A binder to this site must satisfy greasy and charged groups at once. The target, a bacterial creatinase N-terminal domain-containing protein, presents aromatic and aliphatic side chains among glutamates and basic residues. Covering the former sheds water favorably, while covering the latter is costly unless they find partners.

The target sequence is MRGKEKDEEMKSKRATSIEHRITVLGQKIKKEKIEAFLIKGTENVSYLSHYWIEGEILLSSRDKFFITTSLFAEEAKSRLNGWQIVIQKDSFEKTISEICKKLRGKRVGFEASHFSFAEYERLRKIKEVEWVPFSGLIESQRAIKDVGELTCIEERKLLK

The starting design, a 69-residue minibinder, is MSKIEELILKLAKAKTEDEAFEIVKELFKEKGLPGFPESEIREALIENGPYDRVKAVMRLLREYWLRQQ

Computed backbone of the complex, before any changes:
Amino acid sequence: MRGKEKDEEMKSKRATSIEHRITVLGQKIKKEKIEAFLIKGTENVSYLSHYWIEGEILLSSRDKFFITTSLFAEEAKSRLNGWQIVIQKDSFEKTISEICKKLRGKRVGFEASHFSFAEYERLRKIKEVEWVPFSGLIESQRAIKDVGELTCIEERKLLK
Amino acid sequence: MSKIEELILKLAKAKTEDEAFEIVKELFKEKGLPGFPESEIREALIENGPYDRVKAVMRLLREYWLRQQ
């Protein structure tokens, strides 16, 4: 029973940590009057999703979108409970454009330091929203260690 | 741990480019990708640290698959 209780406590702490990370980021983007935030940096994606799966995140007040291809869809669906898995079938910007139809006229933040100029030029062709650049927003949050991140370090140590 | 996760860890631990190259071939096979872009794979494996190497390879897998659609 002792080992079972410890396992459930660790799972509970991990789930709380993930929820806290999403909530904190959501509060930050709301304060900046941003309806959604596009996250591309691999370390930031894994920080928010808890797993190291190839993809991007679009976080809004209502939805947590994890964007990937069918190549990684099985892993994403099996690991990312509570996320809406979006399958990119063509270009990244076409996939984002479809989501942005729900965000028409809104301000959408993005991680400017993780986009090349060419990537941003393609992104900005999506005229339905106003693209607002940010740098370091998630990185500053990551600098404050939490219980879930400390636990996950062991699971990711080989990739650092 | 899935086969893909095992291969990713092996890729991170690879000591030589040739060892890493063979692991990437297995990744392509395991994911059922048609063909094998040898020069692009070699270029992705030039990355210095094991973390950057894995990132470059996983991005290449995604981009290659998209080109095959």

All structures and outcomes here are computed, and no affinity has been measured. Swaps are always in the binder, and each mutant is compared with the parent, the best design so far.

## Mutant 1: I8K, M58L

In the starting binder, I8 in helix 1 grazes target L159, and M58 in helix 4 rests against target F72. Swapping both is predicted to strengthen binding, and the mutant becomes the parent. K8 forms a salt bridge with target E75 and a hydrogen bond to the W52 backbone, while L58 touches both W52 and F72. Either the polar anchoring or the wider aromatic contact could be responsible.

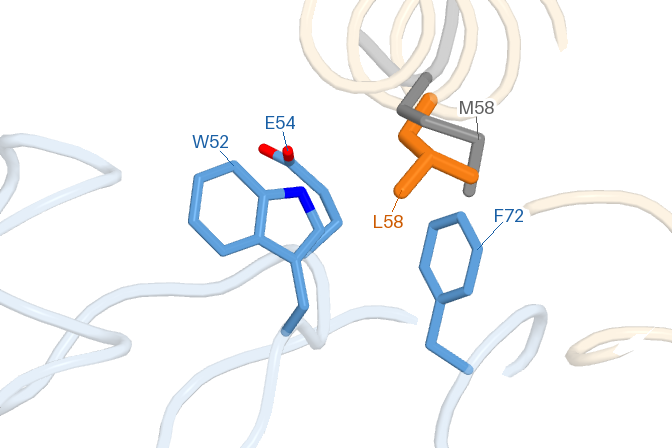
M58L with target W52, E54 and F72; in close-ups, old side chains are gray, new ones orange and target residues blue. The close-ups each come from a single predicted structure, whose polar contacts are dashed; the text counts only contacts that most of the models share.

## Mutant 2: F28Q, P50L, L66E

Binder F28 in helix 2 and P50 in a loop make no lasting target contact; L66 in helix 4 lies against target T69. These swaps are predicted to weaken binding greatly. The model cannot place the mutant reliably, so contacts offer no explanation, though losing a phenylalanine and a proline might unsettle the binder's own fold.

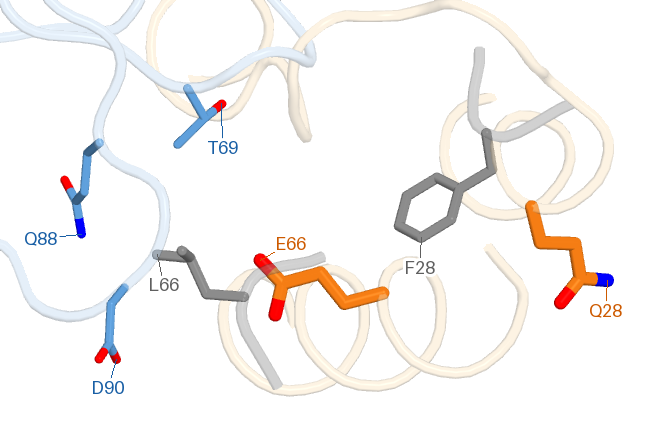
L66E and F28Q, overlaid on the parent's pose, with target T69, Q88 and D90.

## Mutant 3: V54Q

Binder V54, in helix 4, only brushes target W52. Glutamine here is predicted to strengthen binding greatly and is carried forward. Q54 lies against the tryptophan, probably helped by its longer reach. Changes elsewhere may also contribute: binder I4 gains target L71 and F72, which binder K31 releases.

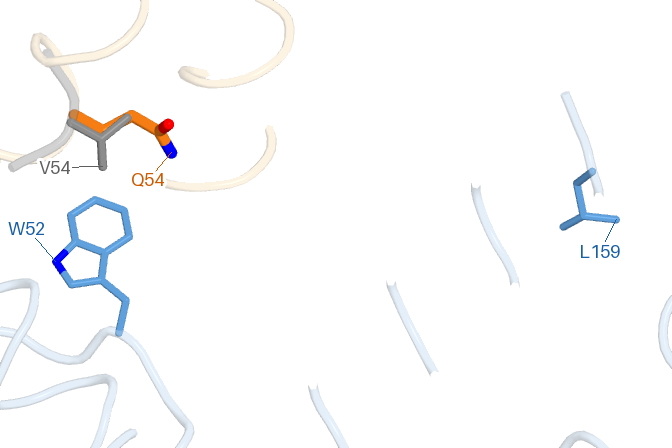
V54Q with target W52 and L159.

## Mutant 4: E5Q, Q54M, R59K

Binder E5 in helix 1 pairs with target R79 while lying near the like-charged E75. In helix 4, Q54 touches target W52 and R59 pairs with target E54. The prediction is much weaker binding. M54 keeps the tryptophan contact, but Q5 and K59 merely skim their former partners, making the lost salt bridges a plausible cause.

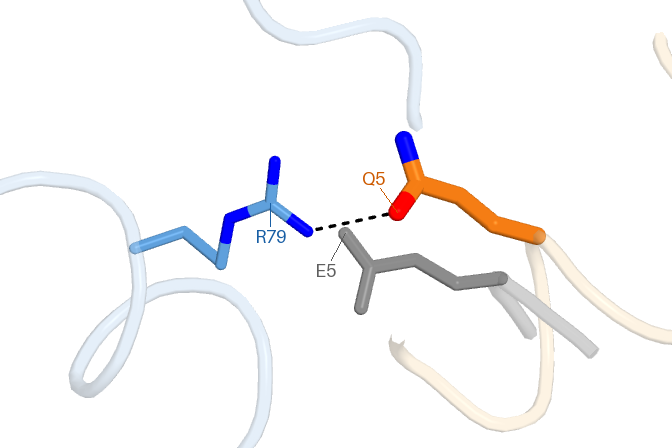
E5Q with target R79, the old binder overlaid on the new pose.

## Mutant 5: Y51D, W65Y

The binder's loop residue Y51 has no stable partner here, whereas W65 in helix 4 hydrogen-bonds to target S70 and leans on L71. This pair of swaps is predicted to weaken binding. D51 also lacks a partner, and Y65 keeps L71 but loses the hydrogen bond. Binder K55 also loses its salt bridge to target E43, and either loss may matter.

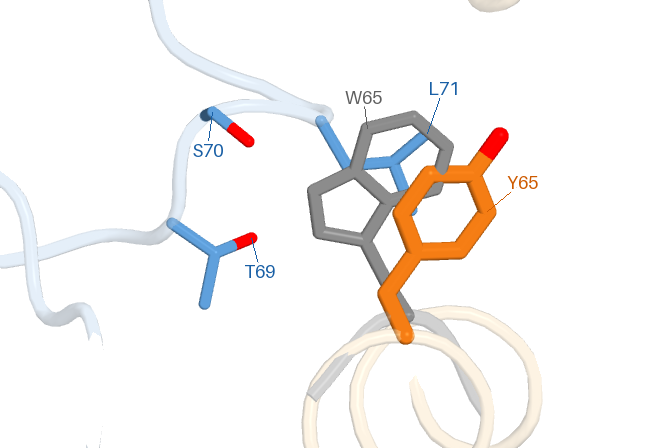
W65Y with target T69, S70 and L71.

## Mutant 6: E5R, K8L, L58V

Binder E5 and K8 pair with target R79 and E75 respectively, K8 also holds W52, and L58 touches W52 and F72. Binding is predicted to weaken sharply, and no dependable complex emerges. Reversing one charge, removing another and shortening a hydrophobic side chain could each undo a match with the target.

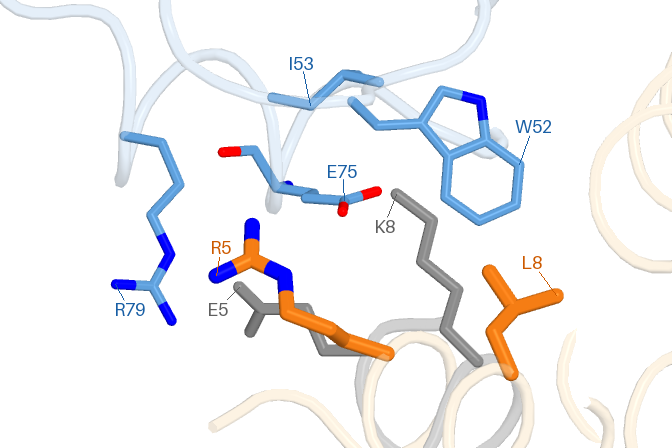
E5R and K8L, overlaid on the parent's pose, with target W52, I53, E75 and R79.

## Mutant 7: R59E, L61P

In helix 4, binder R59 forms a salt bridge with target E54, and L61 grazes target L71. The swaps are predicted to weaken binding severely, leaving the pose uncertain. Glutamate would be expected to repel the former partner, and proline, lacking a backbone NH, could disrupt the helix.

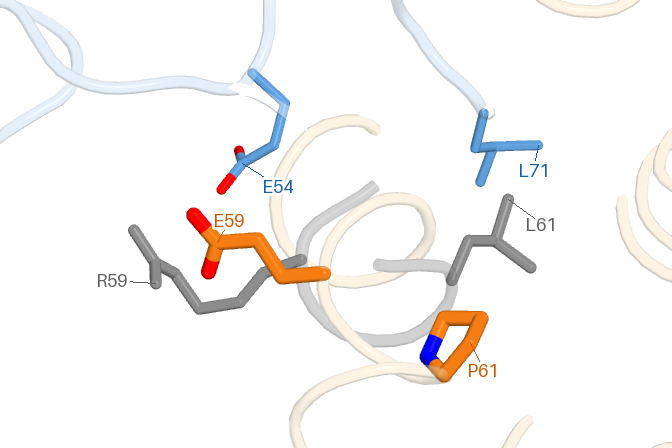
R59E and L61P, overlaid on the parent's pose, with target E54 and L71.

## Mutant 8: Q54V, K55F, L61M

Binder Q54 touches target W52; K55, also in helix 4, touches T42 and W52 and pairs with E43; L61 brushes L71. Together the swaps are predicted to strengthen binding, giving a new parent with a shifted pose. F55 spreads over target T42, E43 and W52, the restored V54 now sits against W52, and M61 lightly meets L71 and F72. Binder A12 also reaches W52, and K31 regains the L71 backbone. Fuller enclosure of the tryptophan may outweigh the lost salt bridge, though no swap can be credited alone.

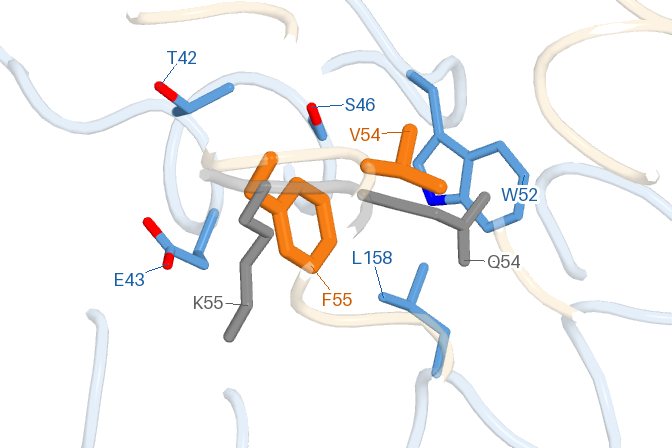
K55F and Q54V with target T42, E43, S46, W52 and L158, the old binder overlaid on the new pose.

## Mutant 9: E5A, K8N

Binder E5 now touches target Y51 as well as pairing with R79, and K8 holds target E75 and the ring and backbone of W52. Replacing them is predicted to weaken binding greatly. A5 loses contact and N8 retains only its packing against W52, suggesting that short, neutral residues cannot replace this charged pair.

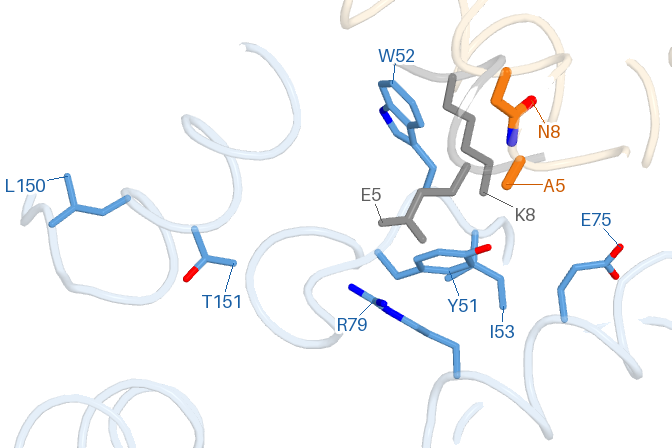
K8N and E5A with target Y51, W52, I53, E75 and R79 among the residues drawn.

## Mutant 10: Y51D

In this parent, binder Y51 rests against target W52. Aspartate is predicted to leave binding about the same, and the parent stays. D51 makes no lasting contact, so the tyrosine's contribution seems dispensable. This casts suspicion on W65Y in mutant 5, although that parent was different.

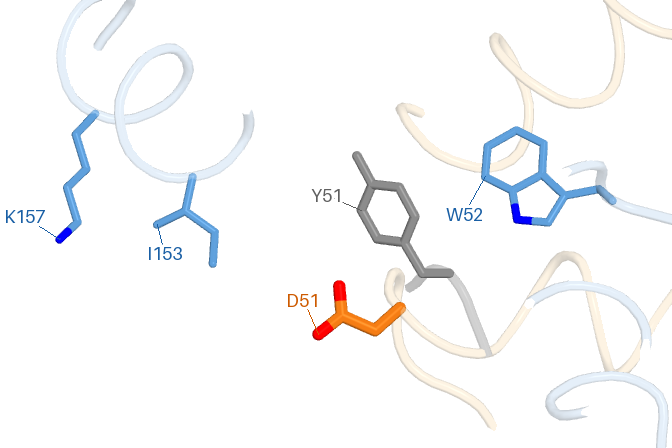
Y51D with target W52, I153 and K157.

## Mutant 11: K31Q, V54A

Binder K31, in helix 2, lies across target L71 and F72, hydrogen-bonds to the L71 backbone and pairs with E75; V54 touches target W52. Much weaker binding is predicted, with no trustworthy pose. Glutamine cannot form the salt bridge and alanine offers the tryptophan less surface, so either could be at fault.

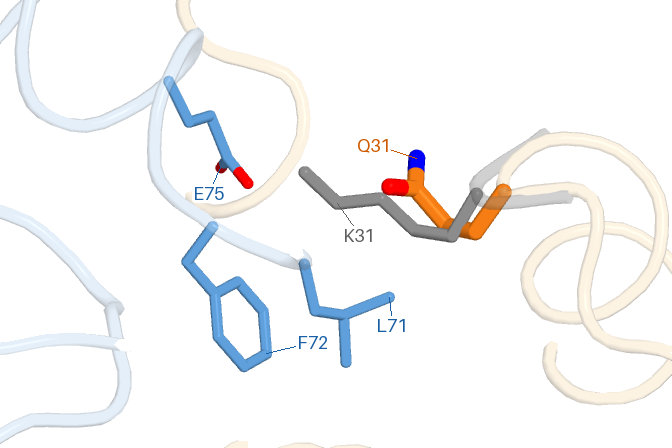
K31Q, overlaid on the parent's pose, with target L71, F72 and E75.

## Mutant 12: A12M, K31N

Binder A12 in helix 1 sits against target W52, while K31 engages target L71, F72 and E75. These swaps are predicted to weaken binding markedly. The pose shifts, M12 loses the tryptophan, N31 keeps only its packing with L71, and binder K8 also lets go of E75. Methionine may be too bulky, or asparagine too short and uncharged.

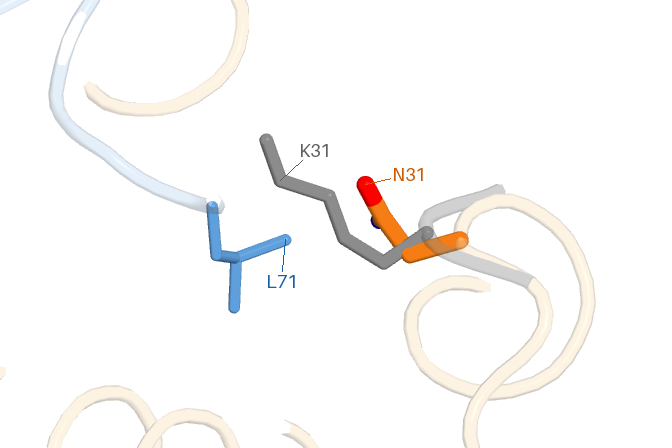
K31N with target L71, the old binder overlaid on the new pose.

## Mutant 13: Y51W, L58K

Binder Y51 touches target W52, and L58 nestles among target T42, W52, I53 and F72. The swaps bring a large predicted weakening of binding, and the complex cannot be modelled with confidence. Burying a charge in leucine's largely nonpolar surroundings is the likelier cause, though the larger ring at 51 is not tested alone.

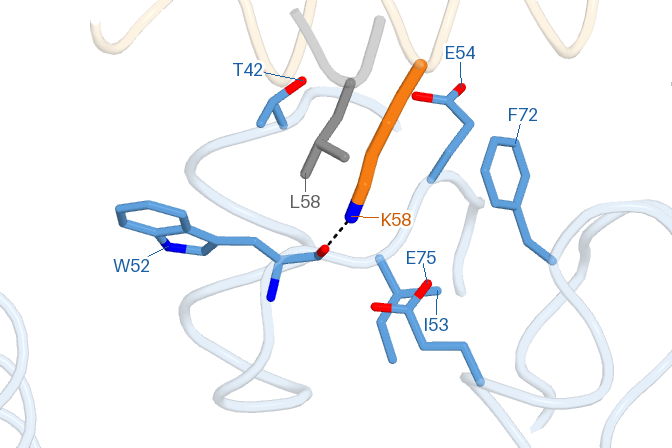
L58K with target T42, W52, I53, E54, F72 and E75.

## Mutant 14: E5P, K31R, V54K

Binder E5 meets target Y51 and R79, K31 meets L71, F72 and E75, and V54 meets W52. This mutant is predicted to bind far more weakly. P5 loses its partners and may distort helix 1. R31 keeps the packing and salt bridge but not the backbone hydrogen bond, and K54 brings a charge alongside the tryptophan. Any of these could contribute.

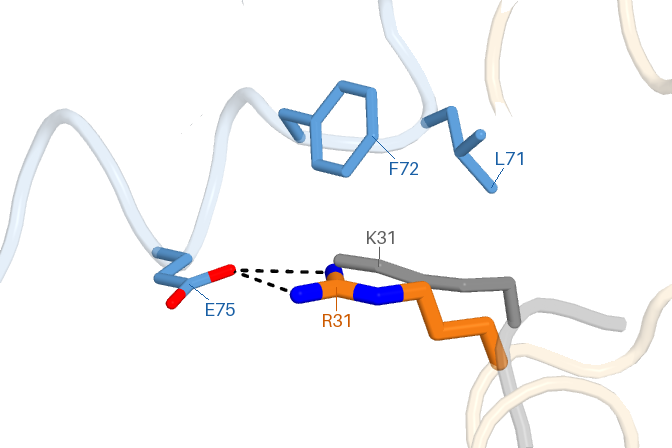
K31R with target L71, F72 and E75.

## Mutant 15: A12V

Binder A12 offers just a methyl group to target W52. Valine is predicted to weaken binding. V12 still touches the ring, but binder E5 loses target Y51, and L58 loses target T42 and I53. The extra bulk probably props the surfaces apart, a reading that also fits methionine in mutant 12.

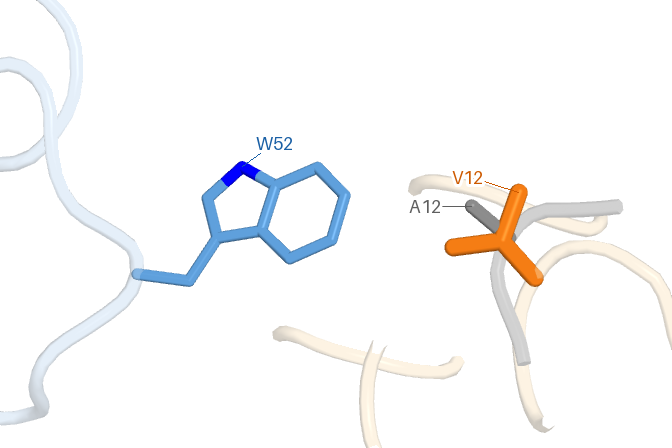
A12V with target W52.

## Mutant 16: E5D, R62K

Binder E5 touches target Y51 and pairs with R79; R62 in helix 4 pairs with target E54 and E56 and hydrogen-bonds to Q88. These charge-preserving swaps are predicted to strengthen binding, and both enter the parent. D5 keeps R79 and, although near the like-charged E75, gains a hydrogen bond to target Y51, as does binder K8. K62 keeps its salt bridges but gives up Q88. The new bonds to the tyrosine may explain the gain, but the swaps are not separated.

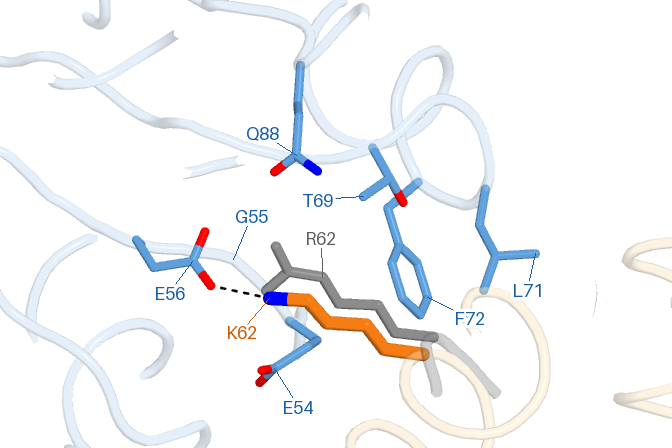
R62K with target E54, G55, E56, T69, L71, F72 and Q88.

## Mutant 17: F55S

Binder F55 covers target T42, E43, S46 and W52. Serine alone is predicted to weaken binding greatly. S55 reaches only T42, and binder D5 and K8 lose their hydrogen bonds to target Y51. The ring apparently both covers its own patch and steadies the position of helix 1.

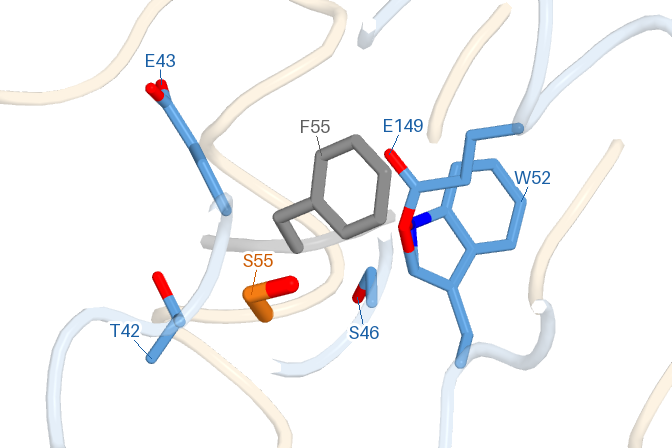
F55S with target T42, E43, S46, W52 and E149.

## Mutant 18: Y51E

Binder Y51 again starts against target W52. With glutamate, predicted binding is essentially unchanged, and the parent is retained. Like aspartate before it, E51 finds no steady partner, suggesting that this loop position is peripheral.

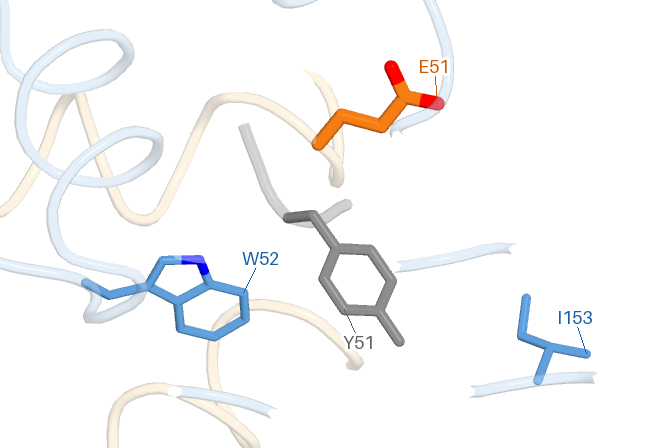
Y51E with target W52 and I153.

## The resulting design

The best design overall is mutant 16, which carries E5D, I8K, K55F, M58L, L61M and R62K. It is predicted to bind far more strongly than the start, with a confidently modelled interface.

Its sequence is MSKIDELKLKLAKAKTEDEAFEIVKELFKEKGLPGFPESEIREALIENGPYDRVFAVLRLMKEYWLRQQ

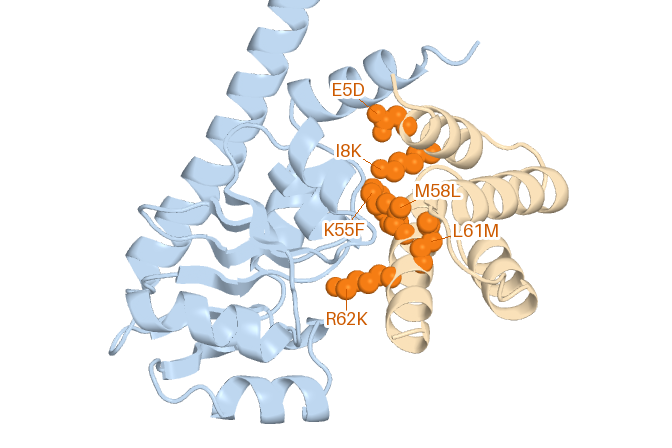
The final complex, with the target pale blue, the binder pale orange and side chains that differ from the start as orange spheres.

The predictions favor a close-fitting shell around target W52: a large ring at binder position 55, leucine at 58 reaching to target F72, and a small alanine at 12. Position 54 needs to reach the tryptophan, which glutamine or valine can do, depending on the pose.

Around this shell they favor complementary charges, although the evidence comes from combined swaps. An acid at binder 5 meets target R79, with aspartate also bonding to target Y51. Lysines at 8 and 31 pair with target E75 and bond to the target's backbone. Binder R59 pairs with target E43 in the final design, K62 with E54 and E56, and W65 covers T69 and L71.

Binder position 51 tolerates an acid. The predictions argue against extra bulk at 12 or a small residue at 55 and, less directly, against charge at 58, proline within the helices, and neutralizing or reversing the charges at 5, 8 and 31.